# Side-chain replacements in a nanobody against a Paenibacillus GerMN domain-containing protein

The starting design was a 120-residue nanobody (VHH), set with all three CDRs against a largely hydrophobic surface of a GerMN domain-containing protein from Paenibacillus. All structures and binding outcomes were computed from models of the complex, not measured.

Target sequence: MWKDEIILNKLEVSHGNIILDLHVPPTALLGSGGEQFAIEALKHTFFQFGEVSSIELLVDGEHKESLMGHIDLERPMIRNEDREH

Starting nanobody: QVQLQESGGGLVQAGGSLRLSCAASGSTSNIIYMGWYRQAPGKQRELLASIISGGLTIYADSVKDRFTISRDNAKNTVYLQINSLKPEDTAVYYCNSKRLNYRFLPEDYWGQGTQVTVSS

Here is the predicted structure of the unmutated complex.
């Protein structure tokens, strides 16, 4: 069984903030480890660029507490080294 | 899957210019950025420039005053304009794209490369 692909609805950049809007089909489910890994990989992908300061992740135009119900989404995502207690 | 095809390389005199092209085909709707790298013999592959799909351009300090990355959205093509070429710019130039797969993981795709040779 092939899995439906996620869709990149929109990727925008404004003042160092990435706005990444995704469509997540019901068949694109990940476990909590997979979801966490995907979030960290997205952060690594964009934060390698010094010009990028934050990432806003949307699902079909809306802010969600998680992509799939496993891992709480930061709003916005920031570099790990920029996070203070 | 994404296929990347570079073109525009060749032999050029020092001080000259070339425009490299990278055409993307296949599952291109989920591409989050594309970039250009180069690798000279015996050296590590180095990032030159990237363009994030929202339009942000990013350059390595070593080339930011001579190289320009741009994108033609209608053709799914990125370009690298390389000016004031020097013999040390001789290398294979690779196009790269990063695409979100069905598990939200960024995947790298690479072209086969195009040779740029700068004669003195």
């Amino acid at each position: 069984m092939w899995k439906d692909e996620i869709i990149l609805n929109k990727l925008e950049v404004s003042h160092g903030n990435i706005i990444l809007d995704l469509h997540v089909p019901p068949t694109a489910l990940l476990g909590s480890g997979g979801e966490q890994f995907a979030i960290e990989a997205l952060k690594h992908t964009f934060f390698q660029f010094g010009e990028v300061s934050s990432i806003e992740l949307l699902v079909d135009g809306e802010h969600k507490e998680s992509l799939m119900g496993h891992i709480d989404l930061e709003r916005p995502m920031i570099r790990n080294e920029d996070r203070e207690h | 899957q994404v296929q990347l095809q570079e073109s525009g390389g060749g032999l050029v005199q020092a001080g000259g210019s070339l425009r490299l092209s990278c055409a993307a085909s296949g599952s291109t709707s989920n591409i989050i950025y594309m970039g250009w790298y180069r690798q000279a013999p015996g050296k590590q592959r180095e990032l030159l420039a990237s363009i994030i799909s929202g339009g942000l351009t990013i350059y390595a300090d070593s080339v930011k005053d001579r190289f320009t990355i741009s994108r033609d959205n209608a053709k799914n093509t990125v370009y690298l304009q390389i000016n004031s070429l020097k013999p040390e710019d001789t290398a294979v130039y690779y196009c790269n794209s990063k695409r979100l797969n069905y598990r939200f993981l960024p995947e790298d795709y690479w072209g086969q490369g195009t040779q740029v040779t700068v004669s003195s």

Numbering is sequential along each chain, not by an antibody scheme. In CDR1, Asn30 hydrogen-bonded to the target backbone at Ile6 and Leu8, and Ile32 lay against target Leu11 and Phe46. CDR2 gathered around target Phe49. In CDR3, Arg99 formed a salt bridge with target Glu5, while Leu100, Phe104 and Leu105 covered nonpolar residues including target Phe37, Ala38 and Leu42. Each round altered the parent, meaning the best design so far, and every replacement was in the binder.

## 1. p.Pro106Leu

Pro106 in CDR3 grazed target Ala41 and Thr45. With p.Pro106Leu in place, the binder appeared to match the parent in predicted binding. Leucine packed against target Ala41 and Leu42, but binder Ile52 lost target Leu11 and Ile18, possibly cancelling the gain. The parent was kept.

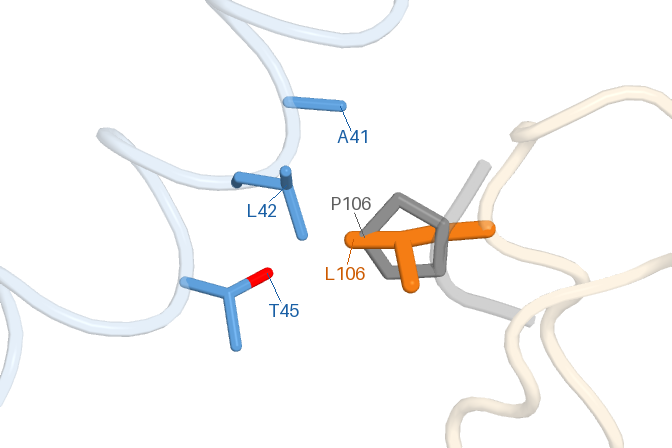
The p.Pro106Leu site beside target Ala41, Leu42 and Thr45, with the old side chain gray, the new one orange and target residues blue. Dashes in these pictures mark polar contacts in a single prediction; the discussion ignores those that don't recur across predictions.

## 2. p.Leu100Lys

Leu100 in CDR3 rested on target Leu42. Grafting p.Leu100Lys onto the parent greatly loosened its predicted grip. No reliable pose emerged, plausibly because burying a charge among nonpolar side chains is costly. Leucine stayed.

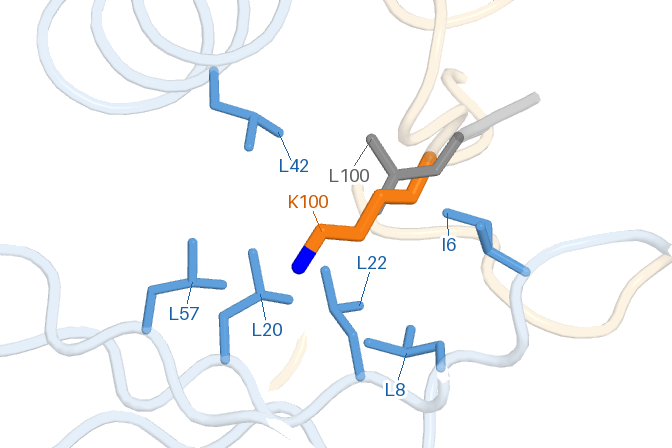
p.Leu100Lys overlaid on the parent's pose, near target Leu8, Leu22 and Leu42.

## 3. p.Ile58Arg

Ile58 in CDR2 lay against target Phe49 and Glu51. The modelling suggested that p.Ile58Arg strengthened binding. Arginine retained the Phe49 contact and hydrogen-bonded to the backbone of target Gln48, so its long stem and polar tip probably both suited this site. The variant became the parent.

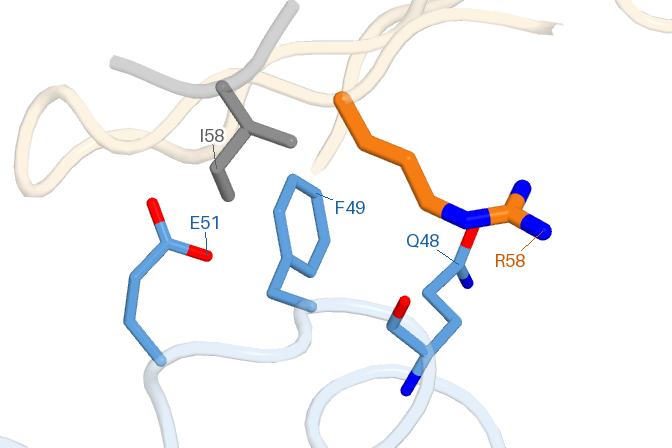
p.Ile58Arg with target Gln48, Phe49 and Glu51.

## 4. p.Lys98Arg

Lys98 in CDR3 only brushed target Thr45 in the new parent. The prediction marked p.Lys98Arg as probably a worse binder. Arginine made little contact itself, while binder Asn30 lost its hydrogen bond to target Leu8 and binder Ile52 left target Phe46. The bulkier tip may have nudged neighbouring loops, and it was not adopted.

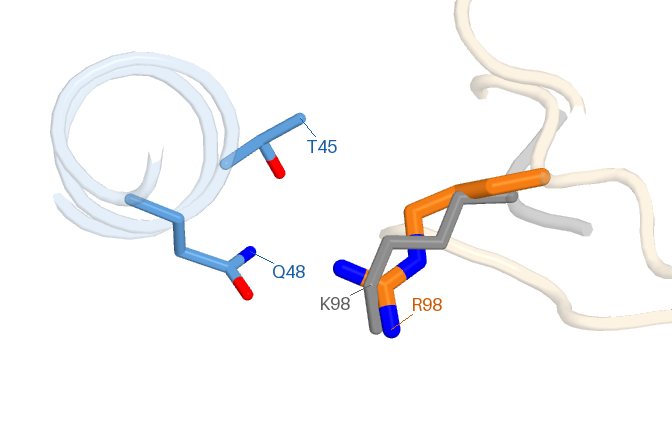
p.Lys98Arg with target Thr45 and Gln48.

## 5. p.Phe104Gly

Phe104 in CDR3 filled a pocket lined by target Ile6, Leu22, Val24, Leu30, Ala38, Leu67 and Met68. With p.Phe104Gly in place, the binder was predicted to match the parent. Glycine gave up nearly all that packing, but binder Tyr102 gained contact with target Glu5 and a backbone hydrogen bond to target Ile6, which may have compensated. The parent stood.

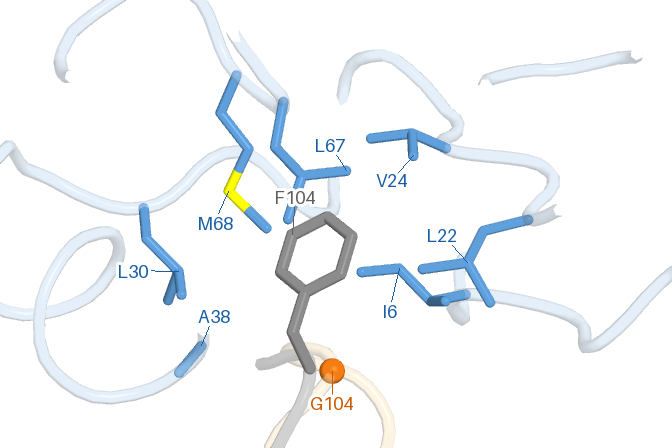
p.Phe104Gly among target Ile6, Leu22, Ala38 and Met68.

## 6. p.Thr57Ala/p.Phe104Leu

Thr57 in CDR2 skimmed target Phe49 and Glu51, and Phe104 occupied its pocket. Grafting both replacements onto the parent left the modelled grip essentially unchanged. Ala57 remained peripheral, while Leu104 met target Ile6, Leu22, Ala38 and Leu42, suggesting that the pocket accepted a smaller hydrophobe. Neither was retained.

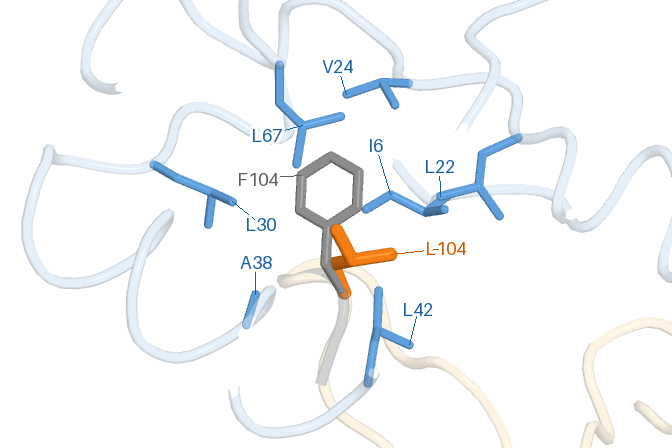
p.Phe104Leu among target Ile6, Leu22, Ala38 and Leu42.

## 7. p.Ser29Tyr/p.Tyr33Ser

In CDR1, Ser29 grazed target Leu8, and Tyr33 lay against target Thr45, Gln48 and Phe49. The pair was expected to leave binding about the same. Tyr29 hydrogen-bonded to target Glu5 and leaned on Ile7, whereas Ser33 held no lasting contact. Either the changes offset each other or neither mattered much, and the parent remained.

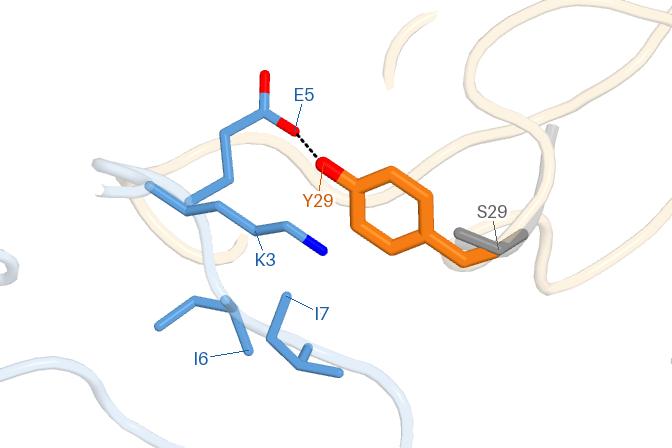
p.Ser29Tyr with target Lys3, Glu5, Ile6 and Ile7.

## 8. p.Ile51Tyr/p.Arg58Ser

In CDR2, Ile51 brushed target Phe49, and Arg58 engaged both Phe49 and the Gln48 backbone. The computed verdict was probably a neutral change. Tyr51 had no stable target contact, but Ser58 hydrogen-bonded to target Glu51, perhaps substituting one polar link for another. The pair was set aside.

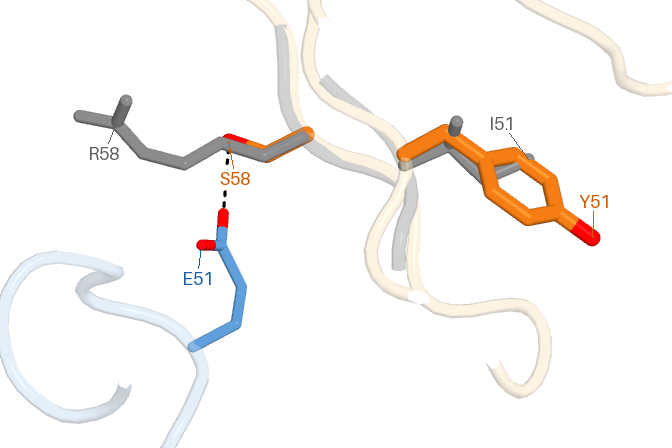
p.Ile51Tyr/p.Arg58Ser near target Glu51, with the parent overlaid on the new pose.

## 9. p.Tyr33His/p.Gly54Asp

Tyr33 covered target Thr45, Gln48 and Phe49, while Gly54 in CDR2 lightly met target Leu11 and Val13. With both replacements in place, the binder appeared to fall far below the parent in predicted binding. The model found no convincing pose. Aspartate may have fitted poorly beside those hydrophobes and target Glu12, though histidine could have contributed. Both were discarded.

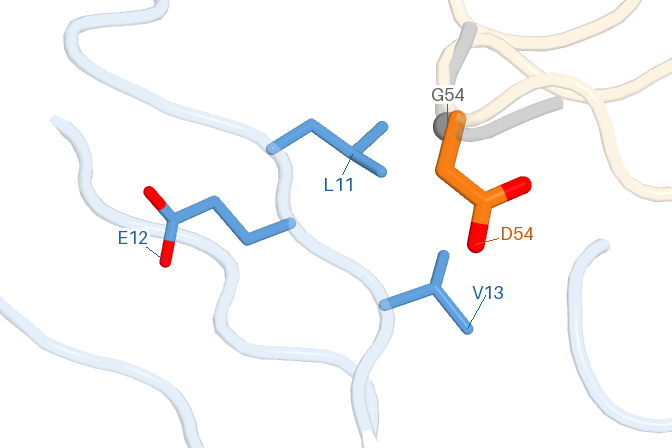
p.Gly54Asp overlaid on the parent's pose, beside target Leu11, Glu12 and Val13.

## 10. p.Ile52Leu

Ile52 in CDR2 sat against target Phe46 and Phe49. Grafting p.Ile52Leu onto the parent left its predicted grip much as before. Leucine met the same rings, as might be expected of a similarly nonpolar isomer. The parent was unchanged.

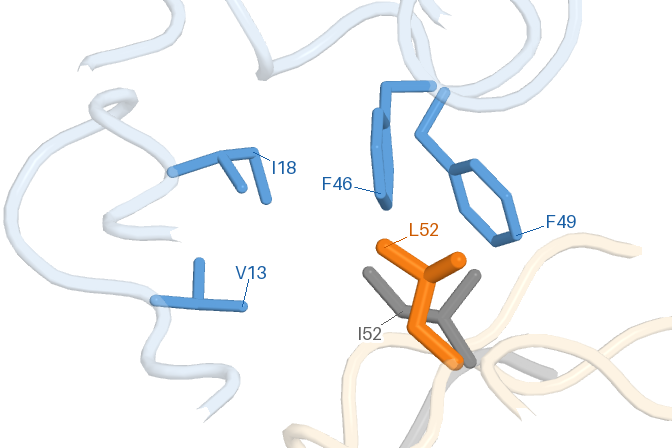
p.Ile52Leu with target Val13, Ile18, Phe46 and Phe49.

## 11. p.Ser50Thr/p.Ile51Tyr

Ser50 in CDR2 grazed target Gln48 and Phe49, and Ile51 grazed Phe49. The modelling suggested that the pair weakened binding. Neither new residue gained a firm contact, while binder Asn30 lost its bond to target Leu8 and binder Ile32 left target Leu11. Tyr51 had been tolerated in round 8, which cast suspicion on threonine without isolating it. Neither was kept.

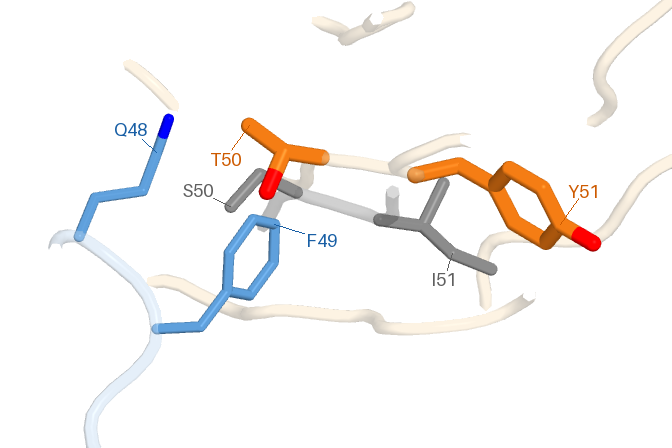
p.Ser50Thr/p.Ile51Tyr with target Gln48 and Phe49.

## 12. p.Asn30Val/p.Tyr33Trp

Asn30 hydrogen-bonded to the target backbone at Ile6 and Leu8, and Tyr33 rested on target Thr45, Gln48 and Phe49. The pair was predicted to give a poorer binder. Valine could not form those side-chain bonds, Trp33 held only Phe49, and binder Ile32 lost target Leu11 and Phe46. Lost polar anchoring, added bulk or both may have unseated CDR1. The parent was retained.

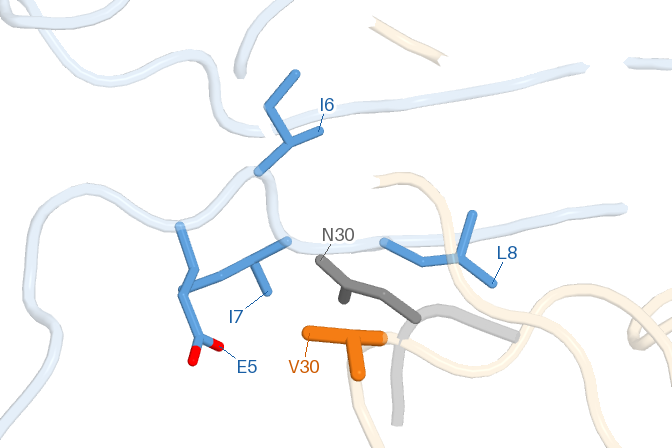
p.Asn30Val with target Glu5, Ile6, Ile7 and Leu8.

## 13. p.Ser50Phe/p.Gly54Thr

Ser50 lay just within reach of target Gln48 and Phe49, as did Gly54 of target Leu11 and Val13. With both replacements in place, the binder was predicted to underperform the parent by a wide margin. No dependable pose was obtained. Either larger side chain could have crowded the interface, and both were dropped.

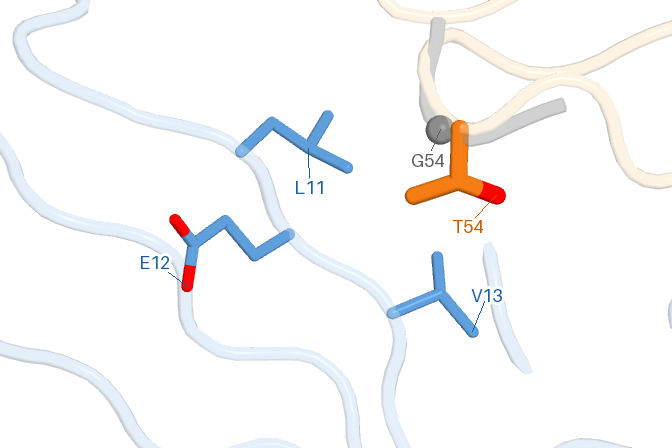
p.Gly54Thr overlaid on the parent's pose, beside target Leu11, Glu12 and Val13.

## 14. p.Leu56Phe/p.Leu100Phe

Leu56 in CDR2 contacted target Val13, Phe49 and Glu51, while Leu100 brushed target Leu22 and Leu42. Grafting on both phenylalanines sharply loosened the predicted grip. The complex had no trustworthy pose, perhaps because one or both sites lacked room for a rigid ring. The leucines stayed.

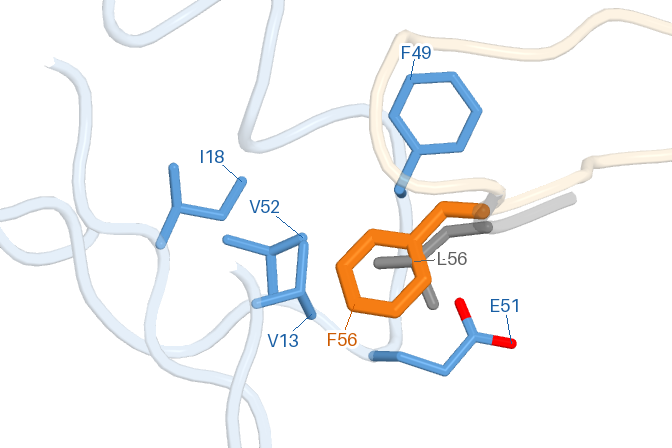
p.Leu56Phe with target Val13, Ile18, Phe49 and Glu51.

## 15. p.Tyr102Ile/p.Phe104His

Tyr102 in CDR3 hydrogen-bonded to and lay against target Lys3, and Phe104 filled its pocket. The pair was computed to weaken binding. Ile102 moved onto target Ile6, Ala28, Leu30 and Met68, while His104 made no steady contact. Since even glycine had been tolerated at 104, histidine's polarity or the loss of a compensating Tyr102 seemed likelier causes than the missing phenyl ring alone. The variant was not adopted.

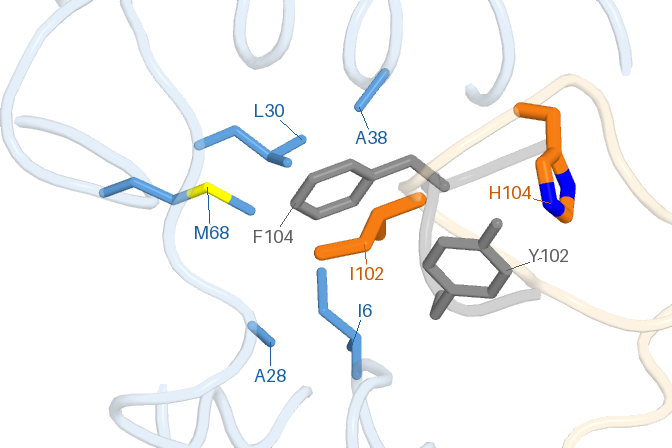
p.Tyr102Ile/p.Phe104His near target Ile6, Leu30, Ala38 and Met68, with the parent overlaid on the new pose.

## 16. p.Ile52Leu/p.Gly54Ala

Ile52 rested on target Phe46 and Phe49, and Gly54 skimmed target Leu11 and Val13. The prediction marked the pair as probably a better binder. Leu52 kept both aromatic contacts, and Ala54 packed against target Leu11, Glu12 and Val13. Because p.Ile52Leu alone had been neutral, alanine likely supplied the gain, its methyl filling a gap perhaps too tight for aspartate or threonine. Both were carried forward.

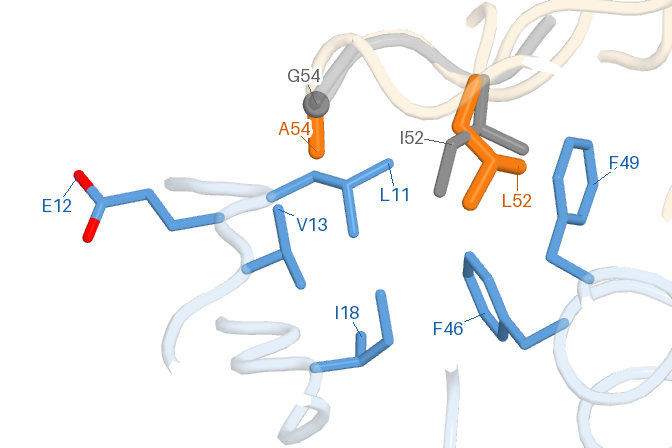
p.Ile52Leu/p.Gly54Ala with target Leu11, Glu12, Val13, Phe46 and Phe49.

## 17. p.Tyr33Ala

In the new parent, Tyr33 lay against target Phe49. With p.Tyr33Ala in place, the binder appeared to outbind the parent in the model. Ala33 had no persistent target contact, and binder Leu56 lost target Phe49 and Glu51, so the contacts did not explain the gain. The replacement was kept.

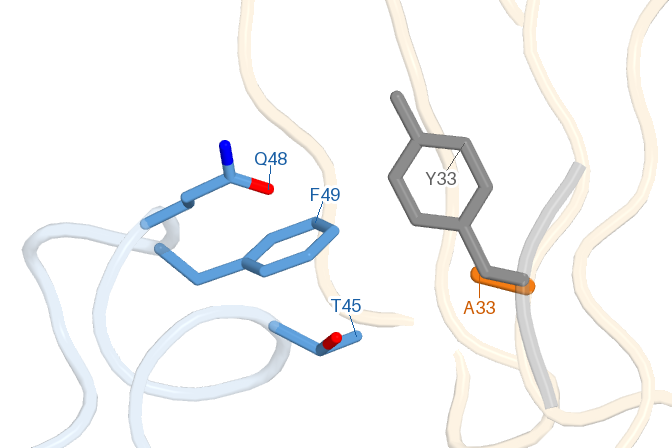
p.Tyr33Ala with target Thr45, Gln48 and Phe49.

## The resulting design and the target's preferences

The best design carried p.Tyr33Ala/p.Ile52Leu/p.Gly54Ala/p.Ile58Arg. It was predicted to bind far better than the start, with moderate confidence in the modelled interface.

Final nanobody: QVQLQESGGGLVQAGGSLRLSCAASGSTSNIIAMGWYRQAPGKQRELLASILSAGLTRYADSVKDRFTISRDNAKNTVYLQINSLKPEDTAVYYCNSKRLNYRFLPEDYWGQGTQVTVSS

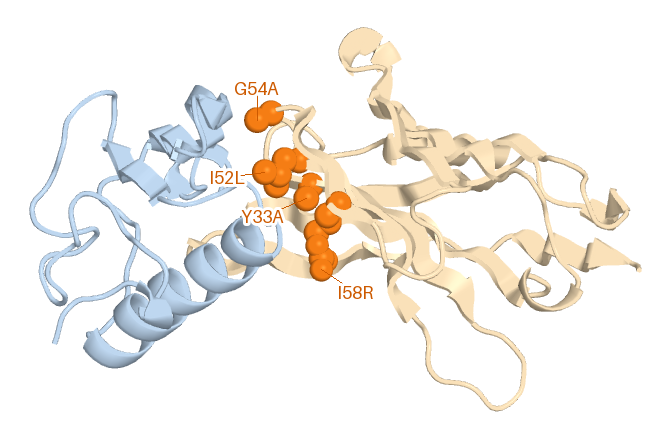
The whole final complex, with the target pale blue, the binder pale orange and side chains differing from the start as orange spheres.

The predictions favored a hydrophobic core with polar anchors at its edges. Aliphatic binder residues at 32, 52 and 56 covered target Leu11, Val13, Phe46 and Phe49, with alanine at 54 against the Leu11–Val13 strand. Binder Leu100, Phe104 and Leu105 suited the nonpolar region around target Leu22, Phe37, Ala38 and Leu42, although 104 tolerated smaller residues. Binder Asn30 and Arg58 bonded to the target backbone, and Arg99 paired with target Glu5. Binder position 33 needed no aromatic ring and did best as alanine.

The predictions disfavored lysine at binder position 100 and arginine at 98. On the weaker evidence of paired replacements, they also argued against enlarging 50, exceeding alanine at 54, placing rings at 56 or 100, removing Asn30, and combining Ile102 with His104.